# Antibody substitutions against prefoldin subunit alpha

The target is prefoldin subunit alpha from the TACK group, possibly a single domain of it: MSEDNIAFLQSLYKYLLDEYNRLNLLKSDLERSIETLKALSKSSEENIGPLILPISTFISLFVEAAKAREVLVLMGGNVYAKMGPEEALKQMKERLEEVNEGIREVSNNLAKVQIELENAQRMVRRAR

The starting antibody Fv, numbered sequentially along each chain, is: VH: QVQLQQPGAEVVKPGASVRLSCKASGYTFTYYPMNWVKQRPGQGLEWIGNINALLDSINHNEKFKSKATLTADTSSSTAYMQLSSLTSDDSAVYYCARNLDPRYYIGYWGQGTTLTVSS VL: DVQMTQSPASLSVSVGETVTITCRASENIGGELAWYQQKQGKSPQLLVYAASNLAAGVPSRFSGSGSGTQYSLKINSLQSEDFGSYYCQHALSKVSTFGSGTKLEIK

A model of the two together, with the target as the first chain:
């Protein structure tokens, strides 16, 4: 019973920690996307370039100048929506707030599980 | 041995409220979310929501957010779901169901309570 | 929210046949999918979790497979006790979605 509880709490802690790490990676990705979109919004009237656009591990396209009027935003299920940088920026900021809320919640849950794990471990030590 | 005990049937009048119970045994009640699932006669399963006492969390399917209130009494290892403003659409079997483990899906089901909303 | 499209809605088959039921998610769910069996008048029972792992006590004639958005439950050499309804489910800690169900009937 007490050993089973410790094993369960350790498993739950590991699960939550994996989720925490995943959310922080997603947060970093969203932050990079937001910074790029801010730069695109400021330069919307001007050509950008030169650019190197990777096609594969072995080949990249060299583009001397381009107008980056729209971006493709992943909506899920390998579906993308084409939109302007300002609309994309709004959507990325909304996603970032959702991710930040998730990180706060997982952090709180990690703390609760850690306290409960310490209590369960103390109970086993005292029984011995 | 995980067991989830639910009353077999409830008969209530339209407009009333009812509180369905789910008595859990055979495990540490607070560690696992308790789910509630609706099934109308001859129809499929609808997830209503869950409650996790350890993590102090309650989650609802948006469809049921105003209809169902989820609570738990940790001292009696009992989960509750209150359904308000009952109509004939609320007549269904309601299951409580426990997660298999933190990373897995529902592993244990109660026998269900058949709710009949009858005028 | 992820939508789960399950097919077929019903299927008439004979004992001994092999059956495949499919479930399609509206987005990549990373193998976080379960299958449930519900016999007439009974509670649902877990068959498969994490797309391909058999739950305890489930006969080996059942198998789950799939990844991304496409998942399947296969029943080899159907037995008389296998008739009933089958549901897929995508479940997260905060949200869960069941498929619409597949009724498996005796031909």
């Amino acid at each position: 019973m007490s050993e089973d509880n410790i094993a369960f709490l350790q498993s739950l802690y590991k699960y939550l920690l994996d989720e925490y790490n995943r959310l922080n990676l997603l947060k970093s990705d969203l932050e990079r996307s937001i910074e790029t979109l801010k730069a695109l919004s400021k330069s919307s009237e001007e050509n950008i370039g030169p650019l190197i656009l990777p096609i594969s591990t072995f080949i990249s396209l060299f583009v001397e100048a381009a107008k980056a009027r729209e971006v493709l935003v992943l909506m899920g299920g390998n579906v993308y929506a084409k939109m302007g940088p300002e609309e994309a920026l709004k959507q990325m900021k909304e996603r970032l707030e959702e991710v930040n809320e998730g990180i706060r919640e997982v952090s709180n849950n990690l703390a609760k599980v850690q306290i409960e794990l310490e209590n369960a471990q103390r109970m086993v030590r005292r029984a011995r | 041995q995980v067991q989830l005990q639910q009353p077999g049937a409830e008969v209530v009048k339209p407009g009333a409220s009812v509180r369905l119970s789910c008595k859990a045994s055979g495990y540490t009640f607070t560690y696992y979310p308790m789910n509630w699932v609706k099934q109308r006669p001859g129809q499929g399963l609808e997830w209503i929501g869950n409650i996790n006492a350890l993590l102090d969390s309650i989650n609802h399917n948006e469809k049921f957010k105003s209809k169902a209130t989820l609570t738990a009494d940790t001292s009696s290892s009992t989960a509750y779901m209150q359904l308000s403003s009952l109509t004939s659409d609320d007549s269904a079997v309601y299951y409580c169901a426990r997660n298999l483990d933190p990373r897995y899906y529902i592993g244990y089901w109660g026998q269900g309570t058949t709710l009949t909303v009858s005028s | 929210d992820v939508q789960m499209t399950q097919s077929p809605a019903s299927l008439s088959v004979s004992v001994g046949e092999t059956v495949t039921i499919t479930c399609r998610a509206s987005e990549n769910i990373g193998g976080e999918l379960a299958w449930y069996q519900q016999k007439q008048g009974k509670s649902p029972q877990l068959l498969v979790y994490a797309a391909s792992n058999l739950a305890a006590g489930v006969p080996s004639r059942f198998s789950g497979s799939g990844s991304g958005t496409q998942y399947s439950l296969k029943i080899n050499s159907l037995q008389s006790e296998d008739f009933g309804s089958y549901y897929c489910q995508h479940a997260l800690s905060k949200v869960s979605t069941f498929g619409s169900g597949t009724k498996l009937e005796i031909k």

All structures and binding effects here are computed, and none has been tested by experiment.

## Step 1: heavy L54R

Is the heavy L54R variant predicted to bind more tightly than the parent sequence, meaning the best design so far?

Result: No, far less tightly. Heavy L54, in CDR-H2, rests against target E116. Arginine might seem a natural partner for that glutamate, yet the variant has no reliable modeled pose. Target L9, L12 and V113 lie nearby, so a long, charged side chain may be a poor fit for these partly nonpolar surroundings. Leucine stays.

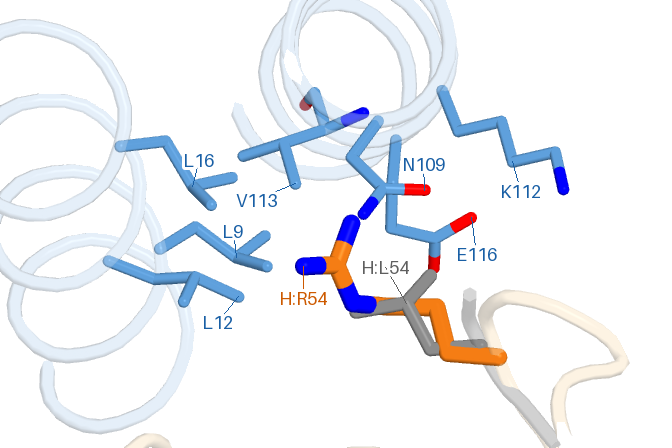
Heavy L54R overlaid on the parent pose near target L12, K112, V113 and E116, with the old side chain gray, the new one orange and target residues blue. The close-ups each come from a single predicted structure, whose polar contacts are dashed; only those that persist from model to model count as bonds in the text.

## Step 2: heavy N52Y

Is heavy N52Y likely to strengthen binding?

Result: Yes, likely. The asparagine in CDR-H2 makes no consistent contact with the target, whereas tyrosine just reaches target L12. The larger ring may cover some nonpolar surface, though so light a touch may not explain the whole gain. Heavy N52Y joins the parent sequence.

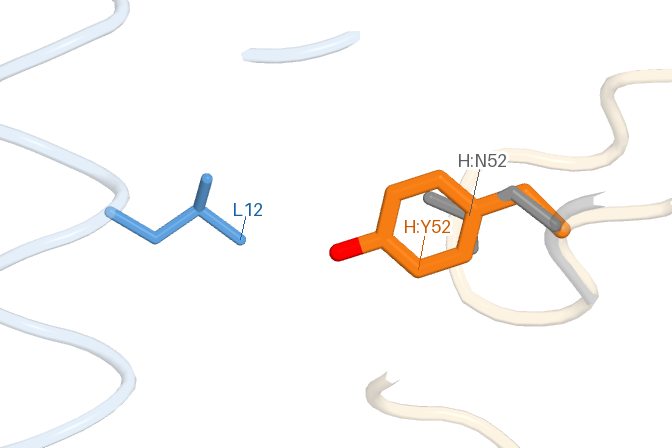
Heavy N52Y beside target L12.

## Step 3: heavy Y31R

Should we expect tighter or looser binding after heavy Y31R?

Result: Much looser, by prediction. Heavy Y31, in CDR-H1, lies against target N5, F8, L9 and E116 and hydrogen-bonds to E116. With arginine, the complex cannot be modeled with confidence. Arginine can donate hydrogen bonds, but it probably cannot replace a ring that also fits against phenylalanine and leucine. Tyrosine is kept.

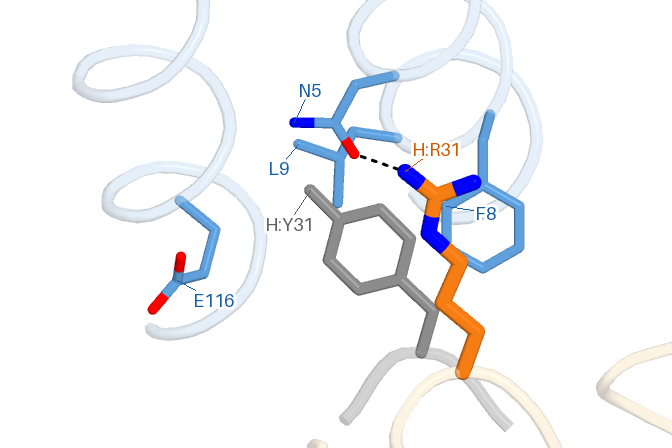
Heavy Y31R with target N5, F8, L9 and E116.

## Step 4: heavy Y32L

Should heavy Y32L go into the affinity-maturation round?

Result: Optional; predicted binding seems unaffected. Tyrosine and leucine at this CDR-H1 position both sit against target F8. That suggests the contact needs nonpolar surface more than an aromatic ring or a hydroxyl. With no clear gain, the parent sequence keeps tyrosine.

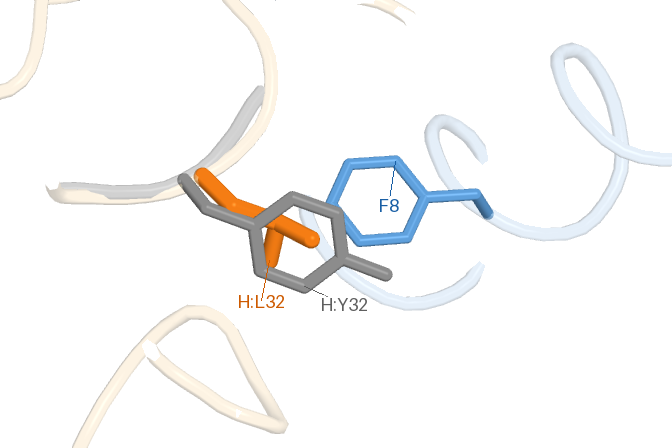
Heavy Y32L next to target F8.

## Step 5: light K94V

Does the light K94V variant bind more tightly than the parent sequence in the models?

Result: No, it is predicted to bind less tightly. Light K94, in CDR-L3, forms a salt bridge with target E105. Valine is short and uncharged and makes no lasting contact with the target. Losing the charge pair is the likely cost, and lysine remains.

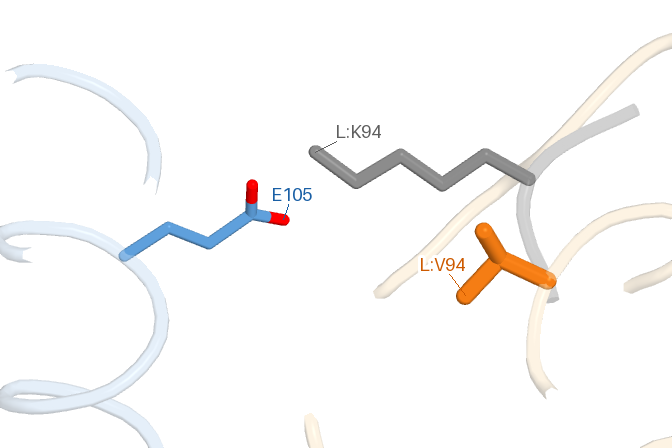
Light K94V with target E105.

## Step 6: heavy Y32D

Is heavy Y32D expected to strengthen binding?

Result: No, it is expected to weaken it greatly. The tyrosine's contact with target F8 gives way to a complex with no dependable pose. Since leucine is tolerated here, the trouble is probably aspartate's short, charged side chain, which offers a phenyl ring little nonpolar surface and is costly to shield from water. The substitution is dropped.

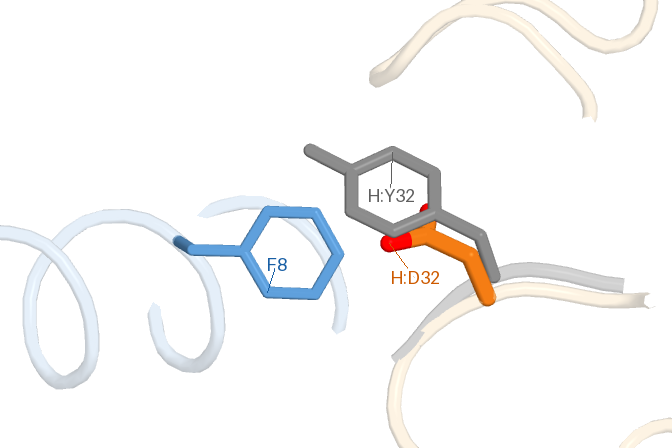
Heavy Y32D superimposed on the parent pose beside target F8.

## Step 7: heavy L54K

Tighter or looser predicted binding after heavy L54K?

Result: Far looser. Leucine leans on target E116, but the lysine variant, like the arginine one, cannot be placed convincingly. Together they suggest that a nearby glutamate is not reason enough to add a positive charge, particularly with target K112 also close. Leucine is retained.

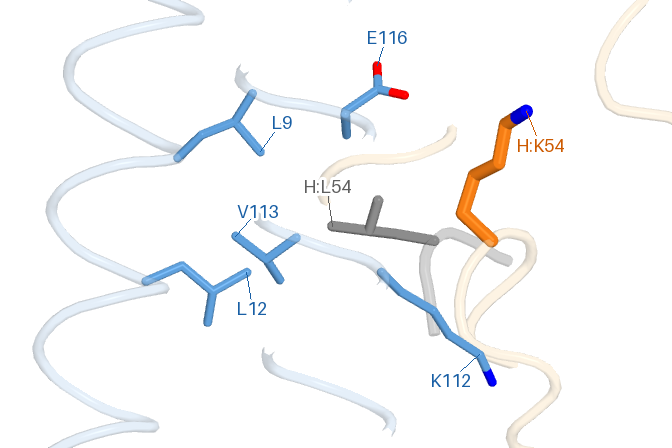
Heavy L54K laid onto the parent pose among target L9, L12, K112, V113 and E116.

## Step 8: heavy Y104V

Does heavy Y104V belong in the affinity-maturation round?

Result: Optional; modeled binding is about the same. Heavy Y104, in CDR-H3, only grazes target Y15, and the smaller valine makes no steady contact at all. The lost touch apparently contributes little. The parent sequence is unchanged.

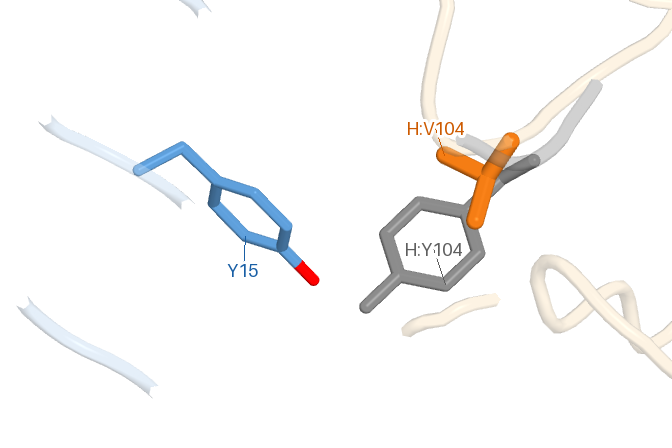
Heavy Y104V near target Y15.

## Step 9: heavy Y104N

Is the heavy Y104N variant predicted to grip the target more tightly than the parent sequence does?

Result: No, about as tightly. Asparagine also gives up the faint contact with target Y15. A polar and a nonpolar replacement fare alike, as would be expected at the rim of an interface. Tyrosine stays.

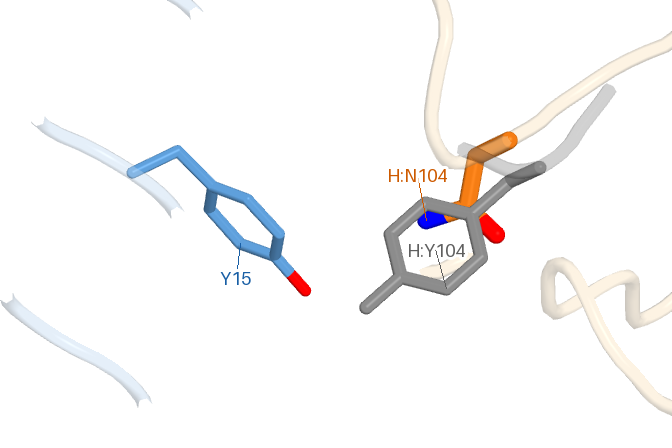
Heavy Y104N near target Y15.

## Step 10: heavy L55A

Is heavy L55A likely to improve binding?

Result: No, it probably weakens it severely. Heavy L55, in CDR-H2, nestles against target N109 and makes a backbone hydrogen bond to target K112. The alanine variant yields no trustworthy pose. Alanine has the same backbone groups, so the missing side-chain bulk is the likelier cause; it may both fill space and steady the loop. Leucine is kept.

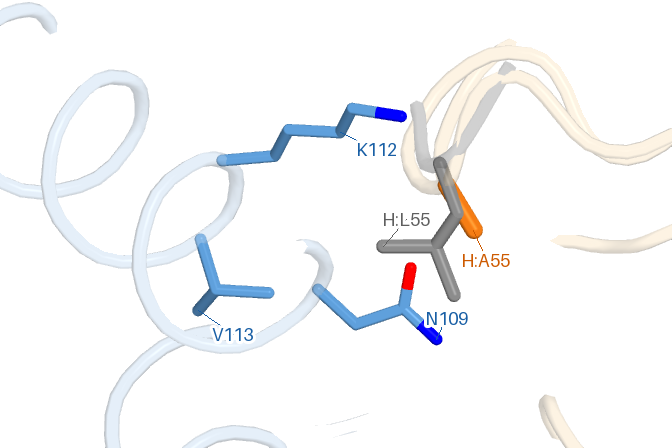
Heavy L55A overlaid on the parent pose with target N109, K112 and V113.

## Step 11: heavy Y32I

Do the models point to tighter or looser binding after heavy Y32I?

Result: Looser, they predict. Isoleucine still meets target F8, as tyrosine does, but the contacts around it shift. Heavy Y52 and L55 settle against target L12, while heavy Y31 loses its contact with F8. Leucine is neutral at this position, so shape seems to matter as well as nonpolar character: isoleucine branches next to the backbone and may displace its neighbor. The substitution is not carried forward.

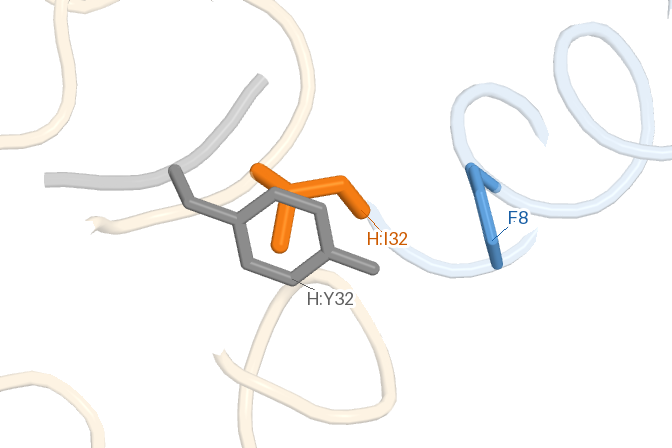
Heavy Y32I next to target F8.

## Step 12: heavy D56W

Should heavy D56W be included in the affinity-maturation round?

Result: No; it is predicted to undermine binding. In the parent sequence, heavy D56 in CDR-H2 both lies against target K112 and forms a salt bridge with it. Tryptophan keeps the contact but cannot pair with the charge, and its extra surface apparently does not compensate. Aspartate remains.

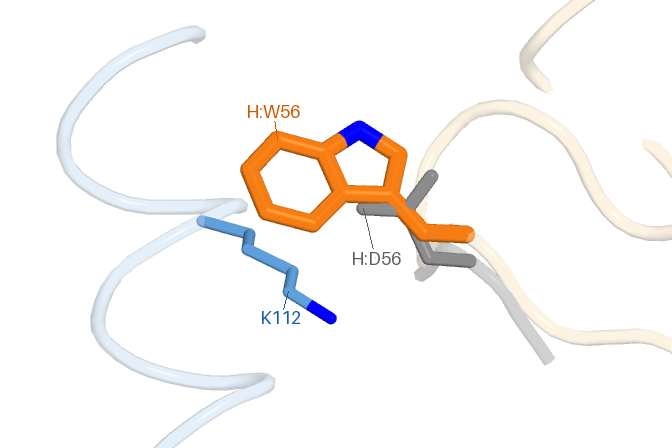
Heavy D56W with target K112.

## Step 13: heavy P102V

Is the heavy P102V variant expected to bind more tightly than the parent sequence?

Result: Yes, more tightly. Proline at this CDR-H3 position contacts target F8 and L12. Valine keeps both and adds target S11 and Y15, spanning about two turns of the helix. Its branched, nonpolar side chain seems to suit this largely hydrophobic face, and removing proline's backbone constraint may help the loop settle. Heavy P102V joins heavy N52Y in the parent sequence.

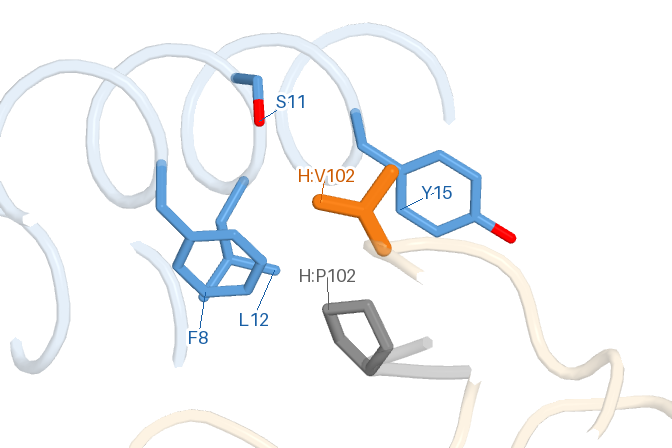
Heavy P102V with target F8, S11, L12 and Y15.

## Step 14: heavy Y104H

Is heavy Y104H likely to make binding stronger?

Result: No, it is probably neutral. In the updated parent sequence, heavy Y104 sits more fully against target Y15, whereas histidine's smaller ring only brushes it. Even this fuller contact seems to add little, and tyrosine is left in place.

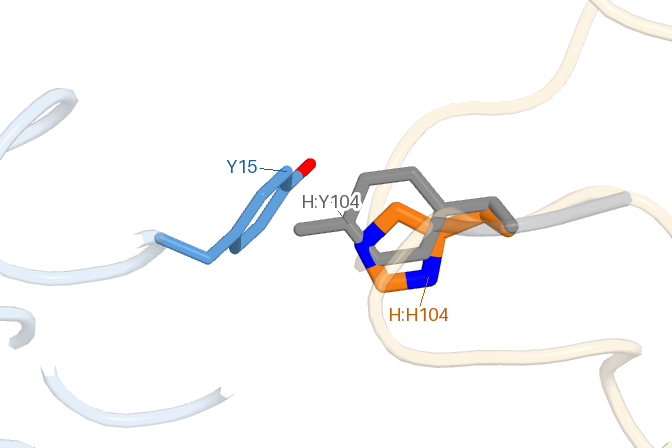
Heavy Y104H beside target Y15.

## Step 15: heavy D101Y

Is predicted binding tighter or looser after heavy D101Y?

Result: Much looser. Heavy D101, in CDR-H3, makes only glancing contact with target F8. Tyrosine gains no stable contact, and the neighboring heavy V102 loses target S11 and Y15. The aspartate may help shape the loop, or the bulky ring may push it out of position. Aspartate stays.

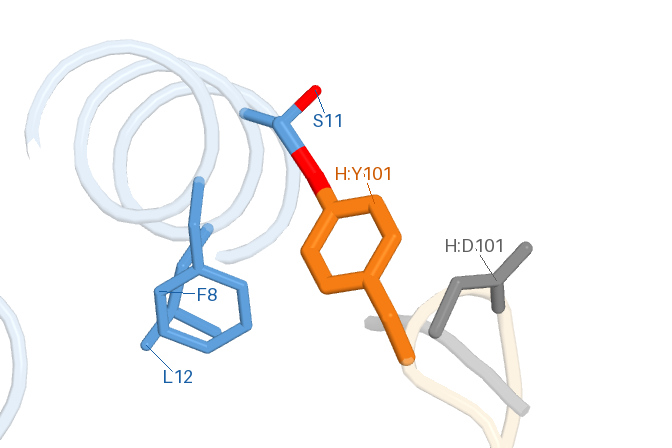
Heavy D101Y with target F8, S11 and L12.

## The resulting design

The best design carries heavy N52Y and heavy P102V. It is predicted to bind far better than the starting antibody, with moderate confidence in the modeled interface.

Its sequence is: VH: QVQLQQPGAEVVKPGASVRLSCKASGYTFTYYPMNWVKQRPGQGLEWIGNIYALLDSINHNEKFKSKATLTADTSSSTAYMQLSSLTSDDSAVYYCARNLDVRYYIGYWGQGTTLTVSS VL: DVQMTQSPASLSVSVGETVTITCRASENIGGELAWYQQKQGKSPQLLVYAASNLAAGVPSRFSGSGSGTQYSLKINSLQSEDFGSYYCQHALSKVSTFGSGTKLEIK

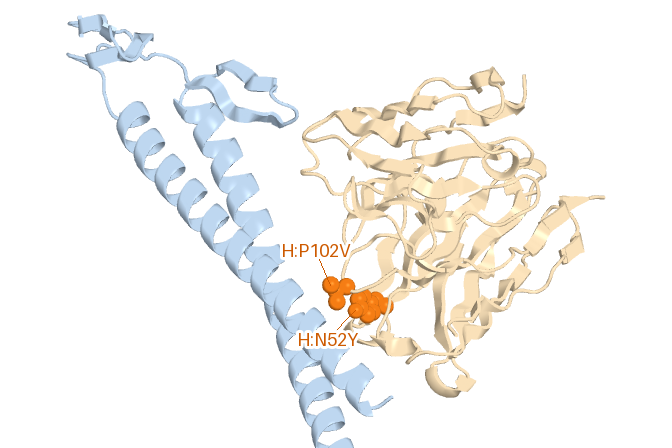
The whole final complex, with the target pale blue, the binder pale orange and the side chains that differ from the start as orange spheres.

## What this target wants from a binder

The predictions favor nonpolar coverage of the helical face formed by target F8, L9, L12 and Y15. Heavy Y31 covers part of it while hydrogen-bonding to target E116, and valine at heavy 102 reaches more of it than proline does. Heavy 32 accepts tyrosine or leucine against target F8, and tyrosine is preferred to asparagine at heavy 52. Heavy T28 retains a hydrogen bond to target N5, though no substitution tests its value.

Along the stretch from target E105 to E116, the models favor leucines at heavy 54 and 55, with two salt bridges: heavy D56 to target K112, and light K94 to target E105. Heavy 104 is the most permissive position tried, tolerating valine, asparagine and histidine.

The predictions argue against the charged replacements tried at heavy 31, 32 and 54, isoleucine at heavy 32, shrinking heavy L55, and giving up either salt bridge. They also favor keeping aspartate over a bulky ring at heavy 101, where a residue that scarcely meets the target seems to support its neighbor's contacts.